The starting design is a 79-residue minibinder against a bacterial SHSP domain-containing protein.

Target sequence: MSTNLQQFRENMTDAWDRLVQGWSQGWNELSRRASGAMTRFGPKRRGDGDEPSRHAQQHALRSSGWGVLAAEVFDDEDRVRVRLEAPGMHKDDLNLTVLDNCLLVRGEKHFEDDRSDGRYRITERAYGVFERSIPLPAAVDSDRAEARYEHGVLRVELPKTAPQGRRRVTVG

Starting binder: EEVIIEVSPYKGPNELLVSVEWRGVWVPFIVDVDSDEPQTKTMDGIEWTLRLDSEGRIQVRINDGVRVIHIDLPLSDFQ

Predicted structure:
């Protein structure tokens, strides 16, 4: 009887430790997957005569300056396809460059001003200029790149240029 | 589990693209074959170091804060 009680306590401690480890691993996995999509939005360079509105100033003080721009990279036989969620922008506000075999996406999300004496209660949208760097899994011909922006999604197709020599190394 | 290393010609005559992948994360390196300077990048909380030494060996170091992986292969393996 006393031996069974001690085993029960030890089993419950072990079960609790496994539950806590599972929560920590789940949170770490979620944070890891989200960290690549987290994008810093910065202030636009001010020109002469440009003043942010009261609402833009209030929003900037309350906002983290970080937004989520989720990406997909599809590695196909003859091309790389990139899809980037970039809602609330115009195609003319987006600039694409391939540098160091990364797709660099630069752009601006413009502040939507309110013309009343209200106040912000939730400020989770990020506004301003941003840059997202997306690594490409193969060498691409950027001169033949094609891009579309529709429904808040940027779609880029990048033809591959060269075959790759490949090695797999087992570790662990 | 595996580290995948891919090597291809890049845009310049002395340039190689070396892509290193581990756990679904990959990092491209543009390498000048006449330079043995190591390059270090941080991607997904992991530190990735690549060097092509003067003897034509690709040296990779991957450090995730818990474990350090070292790989050393001749460039000729990637023909």
């Amino acid at each position: 009887m006393s031996t069974n009680l001690q085993q029960f306590r030890e089993n419950m401690t072990d079960a609790w430790d496994r539950l806590v480890q599972g929560w920590s691993q789940g949170w770490n996995e979620l944070s890891r997957r989200a960290s690549g999509a987290m994008t810093r939005f910065g202030p636009k360079r001010r020109g002469d005569g440009d003043e942010p509105s009261r609402h833009a100033q209030q929003h900037a003080l309350r906002s983290s300056g970080w937004g989520v721009l989720a990406a997909e990279v599809f590695d196909d036989e003859d091309r790389v396809r990139v899809r980037l969620e970039a809602p609330g922008m115009h195609k003319d506000d987006l600039n694409l460059t391939v540098l160091d075999n990364c797709l660099l996406v630069r752009g601006e999300k413009h502040f939507e001003d309110d013309r009343s004496d209200g106040r912000y209660r939730i400020t989770e949208r990020a506004y301003g200029v941003f840059e997202r760097s997306i690594p490409l899994p193969a060498a691409v011909d950027s001169d033949r790149a094609e891009a579309r922006y529709e429904h808040g999604v940027l779609r880029v197709e990048l033809p591959k240029t060269a075959p790759q020599g490949r090695r797999r190394v087992t570790v662990g | 589990e595996e580290v995948i290393i891919e090597v291809s010609p890049y845009k310049g005559p002395n340039e190689l693209l070396v892509s290193v992948e581990w756990r679904g994360v990959w990092v491209p390196f543009i390498v000048d074959v006449d330079s043995d300077e190591p390059q270090t990048k941080t991607m997904d909380g992991i530190e990735w170091t690549l060097r092509l030494d003067s003897e034509g060996r690709i040296q990779v170091r991957i450090n995730d804060g818990v474990r350090v992986i070292h790989i050393d292969l001749p460039l000729s393996d990637f023909q």

All structures and binding outcomes here are computed predictions, not measurements.

The binder's first strand pairs with the target's C-terminal strand: binder Glu1, Val3, Ile5 and Val7 form backbone hydrogen bonds with target Val171, Val169, Arg167 and Gly165, respectively. Binder Ile69, Ile71, Asp77 and Phe78 add side-chain contacts along this stretch. At a second patch, binder Tyr10, Leu17, Trp26, Pro28 and Ile30 meet the target around Asp100, Asn101 and Pro135 to Ala139.

## Mutant 1

The substitution p.Glu6Asp shortens a first-strand side chain that hydrogen-bonds to target Gln164 and forms a salt bridge with Arg166. Once it is made, the predicted interaction with the target is strengthened, and this mutant becomes the running best. Asp6 still touches both residues and keeps the salt bridge, but loses the hydrogen bond. These contacts do not explain the gain.

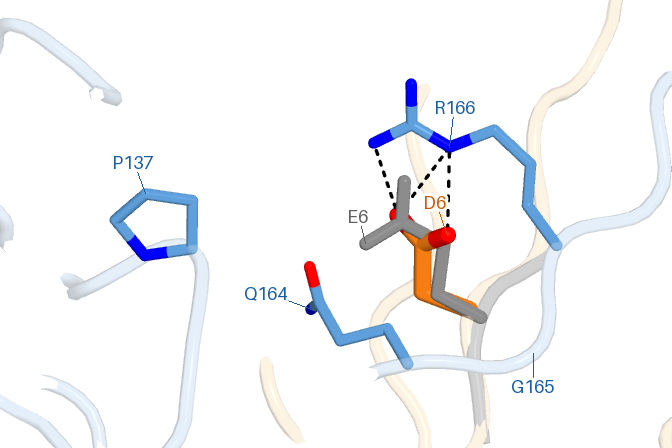
Binder p.Glu6Asp, with the old side chain gray, the new one orange, and target Pro137, Gln164, Gly165 and Arg166 blue. Dashes in these pictures mark polar contacts in a single prediction; the text follows the consensus of the predictions, so the two can differ.

## Mutant 2

In the binder's seventh strand, p.Ile69Met replaces a residue resting on target Val171. It likely makes a looser binder than the running best and is dropped. Met69 still reaches Val171, but binder Glu1 and Val3 no longer pack there. The flexible methionine may unsettle the cluster around this valine.

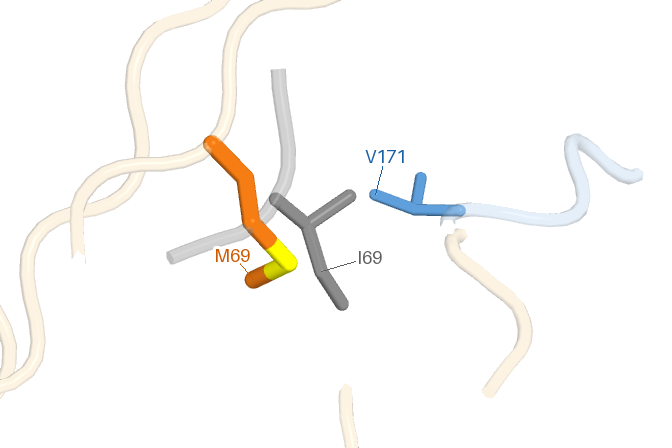
Binder p.Ile69Met beside target Val171.

## Mutant 3

With p.Asp6Trp, a large aromatic replaces the aspartate that touches target Gln164 and pairs with Arg166. The binder is now predicted to bind as before, so Asp6 stays. Trp6 lies against both residues without a salt bridge, and binder Asp77 loses a backbone hydrogen bond to target Arg167. The charge at position 6 appears dispensable.

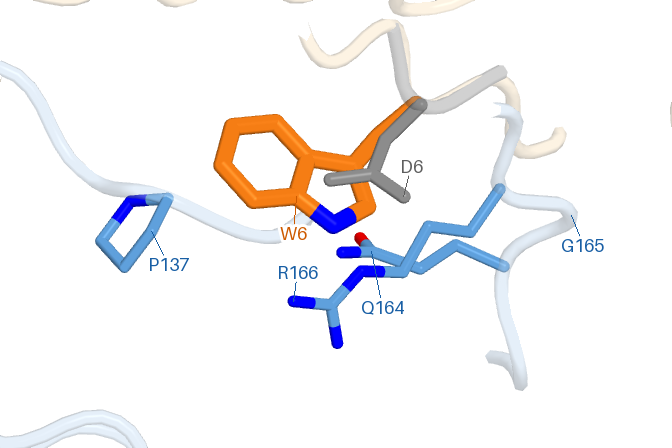
Binder p.Asp6Trp with target Pro137, Gln164, Gly165 and Arg166.

## Mutant 4

The substitution p.Ile30His alters a third-strand residue that leans on target Asp100. If it were made, binding would probably be compromised, so Ile30 is retained. His30 only grazes target Asp100 and Asn101, while binder Trp26 loses target Val73 and binder Pro28 loses target Asn101. A flat, polar ring may fit here less snugly than a branched aliphatic chain.

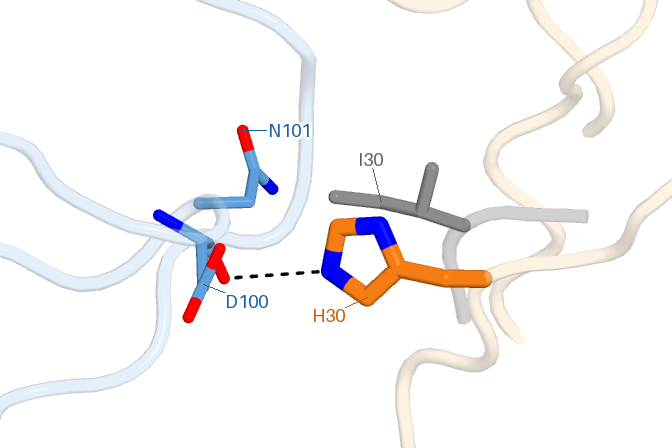
Binder p.Ile30His with target Asp100 and Asn101.

## Mutant 5

In a binder loop, p.Tyr10Gln removes a tyrosine that contacts target Asn101 and Ala139 and hydrogen-bonds to the Asn101 backbone. According to the structural model, binding is unaffected, and Tyr10 stays. Gln10 just brushes Ala139, and binder Ser8 and Leu17 lose contact with target Gln164 and Ala138, respectively. Two new links may compensate: a salt bridge from binder Lys11 to target Asp143, and a hydrogen bond from binder Trp26 to the backbone of target Pro135.

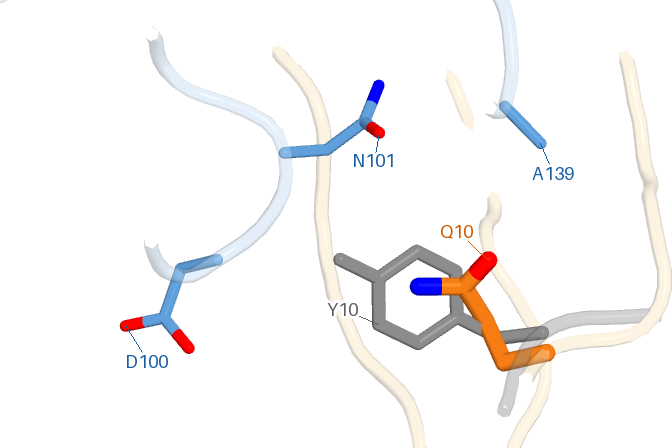
Binder p.Tyr10Gln with target Asp100, Asn101 and Ala139.

## Mutant 6

In the third strand, p.Pro28Ala replaces a proline that sits against target Asn101 and Pro135. Once it is made, the modelled interaction is strengthened, and Ala28 joins Asp6 in the running best. The alanine makes only a glancing contact with target Leu136, and binder Trp26 loses target Val73. Since contacts shrink, the benefit may lie in the backbone: alanine restores an amide hydrogen and fits strand geometry better than proline.

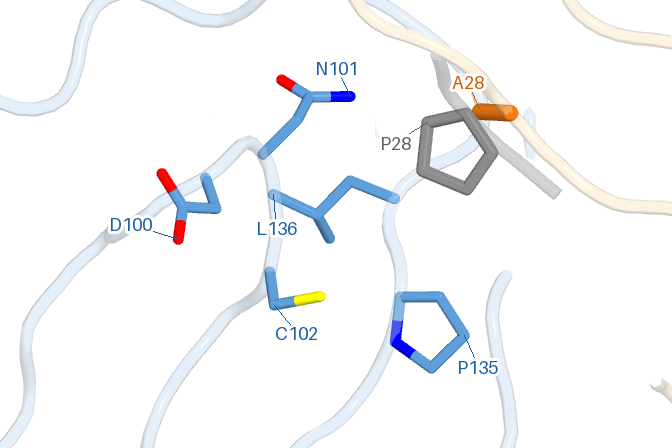
Binder p.Pro28Ala with target Asp100, Asn101, Cys102, Pro135 and Leu136.

## Mutant 7

The substitution p.Asp44Pro changes a loop residue that has no consistent target contact in the running best. It likely leaves the binder neither tighter nor looser and is not kept. Pro44 meets target Asn28, Ser31 and Arg32, with a backbone hydrogen bond to Arg32, which binder Met43 now also touches. These extra contacts outside the main site seem to add little.

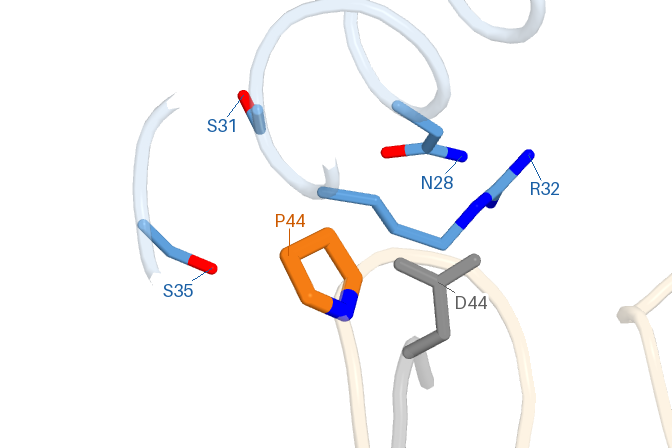
Binder p.Asp44Pro with target Asn28, Ser31, Arg32 and Ser35.

## Mutant 8

With p.Ile69Phe, an aromatic ring replaces the isoleucine on target Val171. The binder is expected to bind as before, and Ile69 stays. Phe69 keeps the contact; binder Glu1 stops packing against Val171, but binder Val3 holds on. Methionine cost both contacts, which suggests that the one from Val3 matters more.

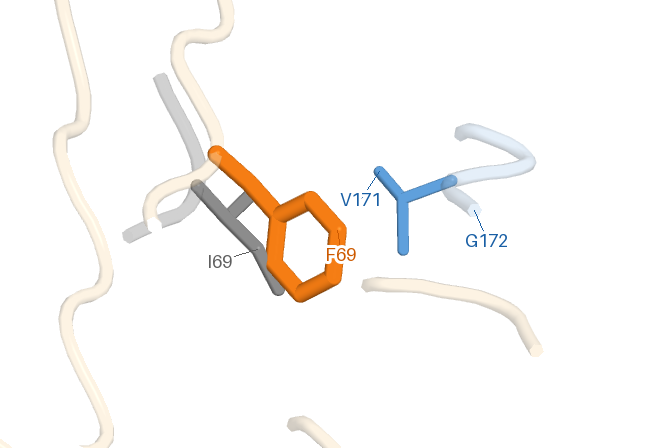
Binder p.Ile69Phe with target Val171 and Gly172.

## Mutant 9

The substitution p.Arg67Lys changes a loop residue that hydrogen-bonds to the backbone of target Gly172. If it were made, binding would probably be untouched, so Arg67 remains. Lys67 scarcely reaches Gly172. Either this hydrogen bond contributes little, or the retained positive charge is enough.

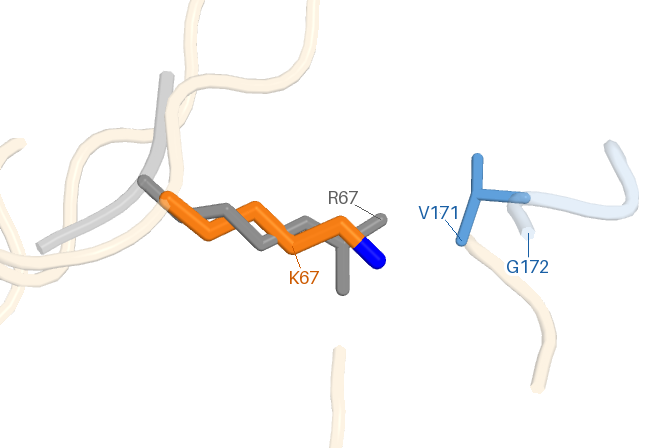
Binder p.Arg67Lys with target Val171 and Gly172.

## Mutant 10

Near the binder's C terminus, p.Asp77Glu lengthens an acidic loop residue lying against target Arg167. The structural model shows binding unaffected, and the running best stands. Glu77 keeps the contact and adds a salt bridge, whose benefit may be offset by the cost of desolvating and ordering a longer side chain.

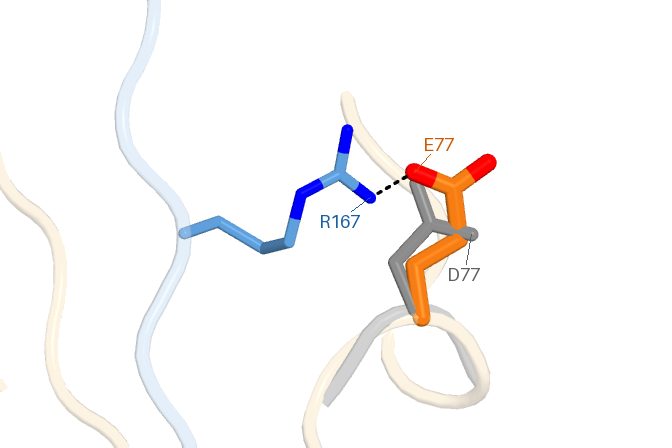
Binder p.Asp77Glu beside target Arg167.

## Mutant 11

In the first strand, p.Ser8Val replaces a small polar residue touching target Gln164. Once it is made, the predicted interaction is undermined, so Ser8 stays. Val8 contacts target Ala162 as well as Gln164, and binder Tyr10 gains a hydrogen bond to target Asn101, but binder Pro9 loses Ala162. The branched side chain may crowd the point where the target's loop enters its strand.

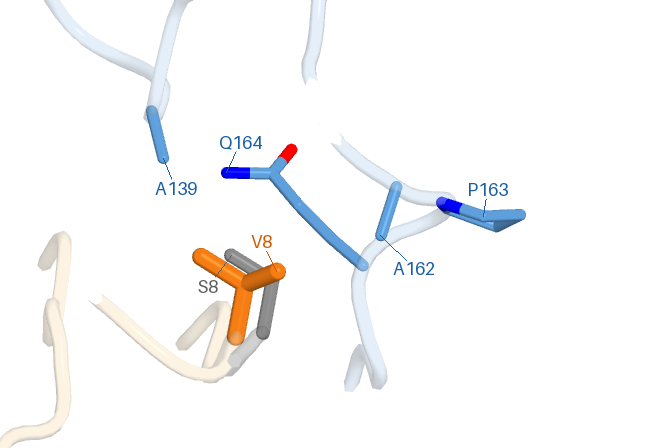
Binder p.Ser8Val with target Ala139, Ala162, Pro163 and Gln164.

## Mutant 12

The substitution p.Leu73Val trims a seventh-strand residue that rests on target Arg167. The binder is likely no tighter or looser than the running best, which keeps Leu73. Val73 only skims target Arg167 and Val169, while binder Asp77 gains a salt bridge to Arg167 that may balance the lost packing.

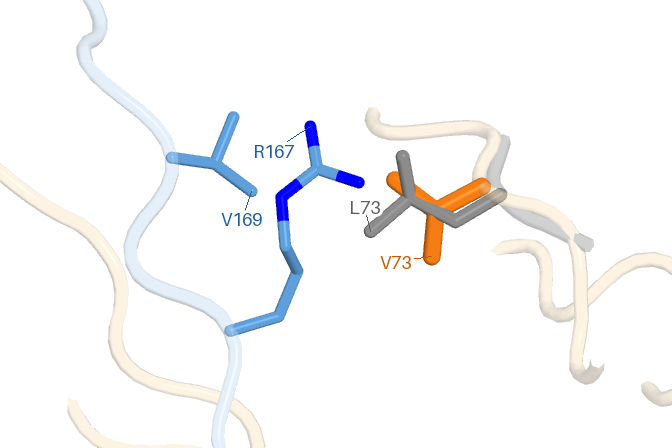
Binder p.Leu73Val with target Arg167 and Val169.

## Mutant 13

With p.Ile4Met, an unbranched chain replaces the first-strand isoleucine lying against target Arg166 and Arg168. The binder is computed to bind as readily as before, and Ile4 stays. Met4 touches both arginines, so either residue presumably covers their aliphatic stems adequately.

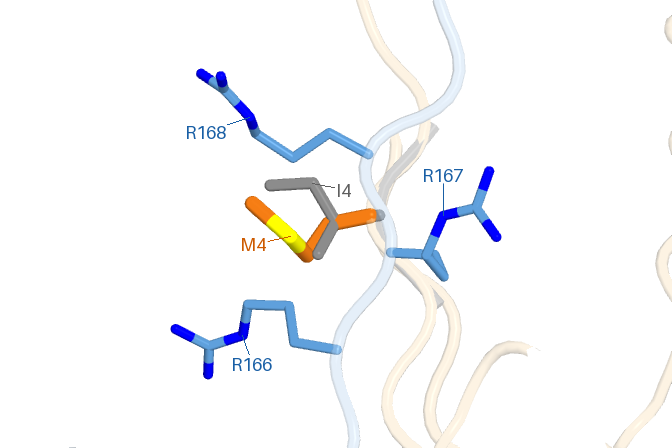
Binder p.Ile4Met with target Arg166, Arg167 and Arg168.

## Mutant 14

The substitution p.Asp6Ser removes the carboxylate that pairs with target Arg166, from a residue that also touches Gln164. If it were made, binding would probably be unchanged, so Asp6 remains. Ser6 keeps the Gln164 contact and hydrogen-bonds to Arg166. As with tryptophan, the salt bridge seems unnecessary.

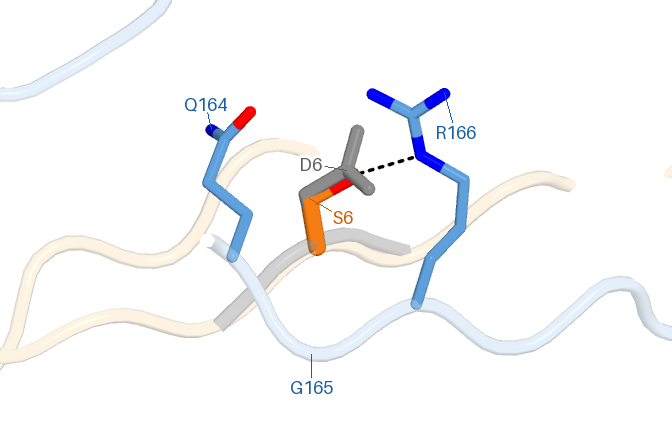
Binder p.Asp6Ser with target Gln164, Gly165 and Arg166.

## Mutant 15

In the seventh strand, p.Ile71Val takes one carbon from the residue covering target Val169. According to the structural model, binding is unaffected, and the substitution is not carried forward. Val71 holds the same contact, suggesting that the smaller hydrophobic group suffices.

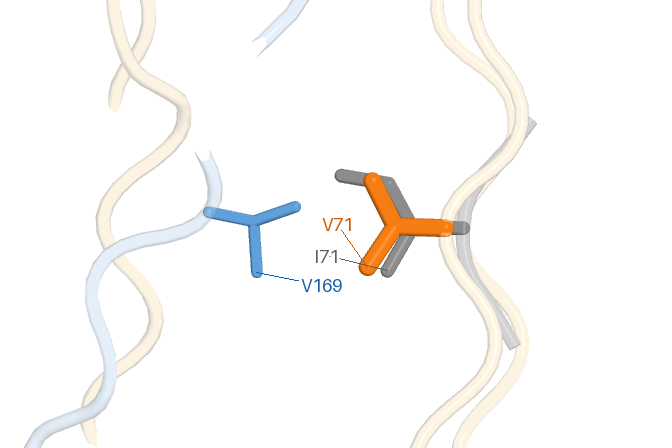
Binder p.Ile71Val beside target Val169.

## Final design

The overall best is mutant 6, carrying p.Glu6Asp + p.Pro28Ala. It is predicted to bind far better than the starting design, and its interface is modelled with confidence.

Final binder: EEVIIDVSPYKGPNELLVSVEWRGVWVAFIVDVDSDEPQTKTMDGIEWTLRLDSEGRIQVRINDGVRVIHIDLPLSDFQ

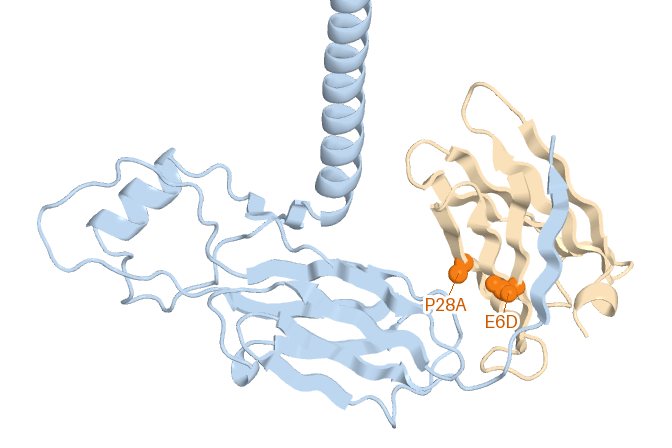
The whole final complex, with the target pale blue, the binder pale orange, and the side chains of binder Asp6 and Ala28 as orange spheres.

The predictions favor a binder that pairs its first strand with target Gly165 to Val171 and covers that segment with hydrophobic side chains, here binder Val3, Ile4, Ile69, Ile71, Leu73 and Phe78. There is some latitude: methionine is tolerated at binder position 4, phenylalanine at 69, and valine at 71 or 73. At position 6, aspartate is favored over glutamate, though serine and tryptophan do about as well as aspartate.

At the second patch, binder Leu17 and Trp26 cover target Pro135 to Ala139, and position 10 accepts tyrosine or glutamine. Here the predictions favor alanine over proline at binder position 28 and aliphatic isoleucine over histidine at 30. Elsewhere they disfavor methionine at 69 and valine in place of the small, polar Ser8, and show no benefit from an added salt bridge at 77 or extra loop contacts at 44.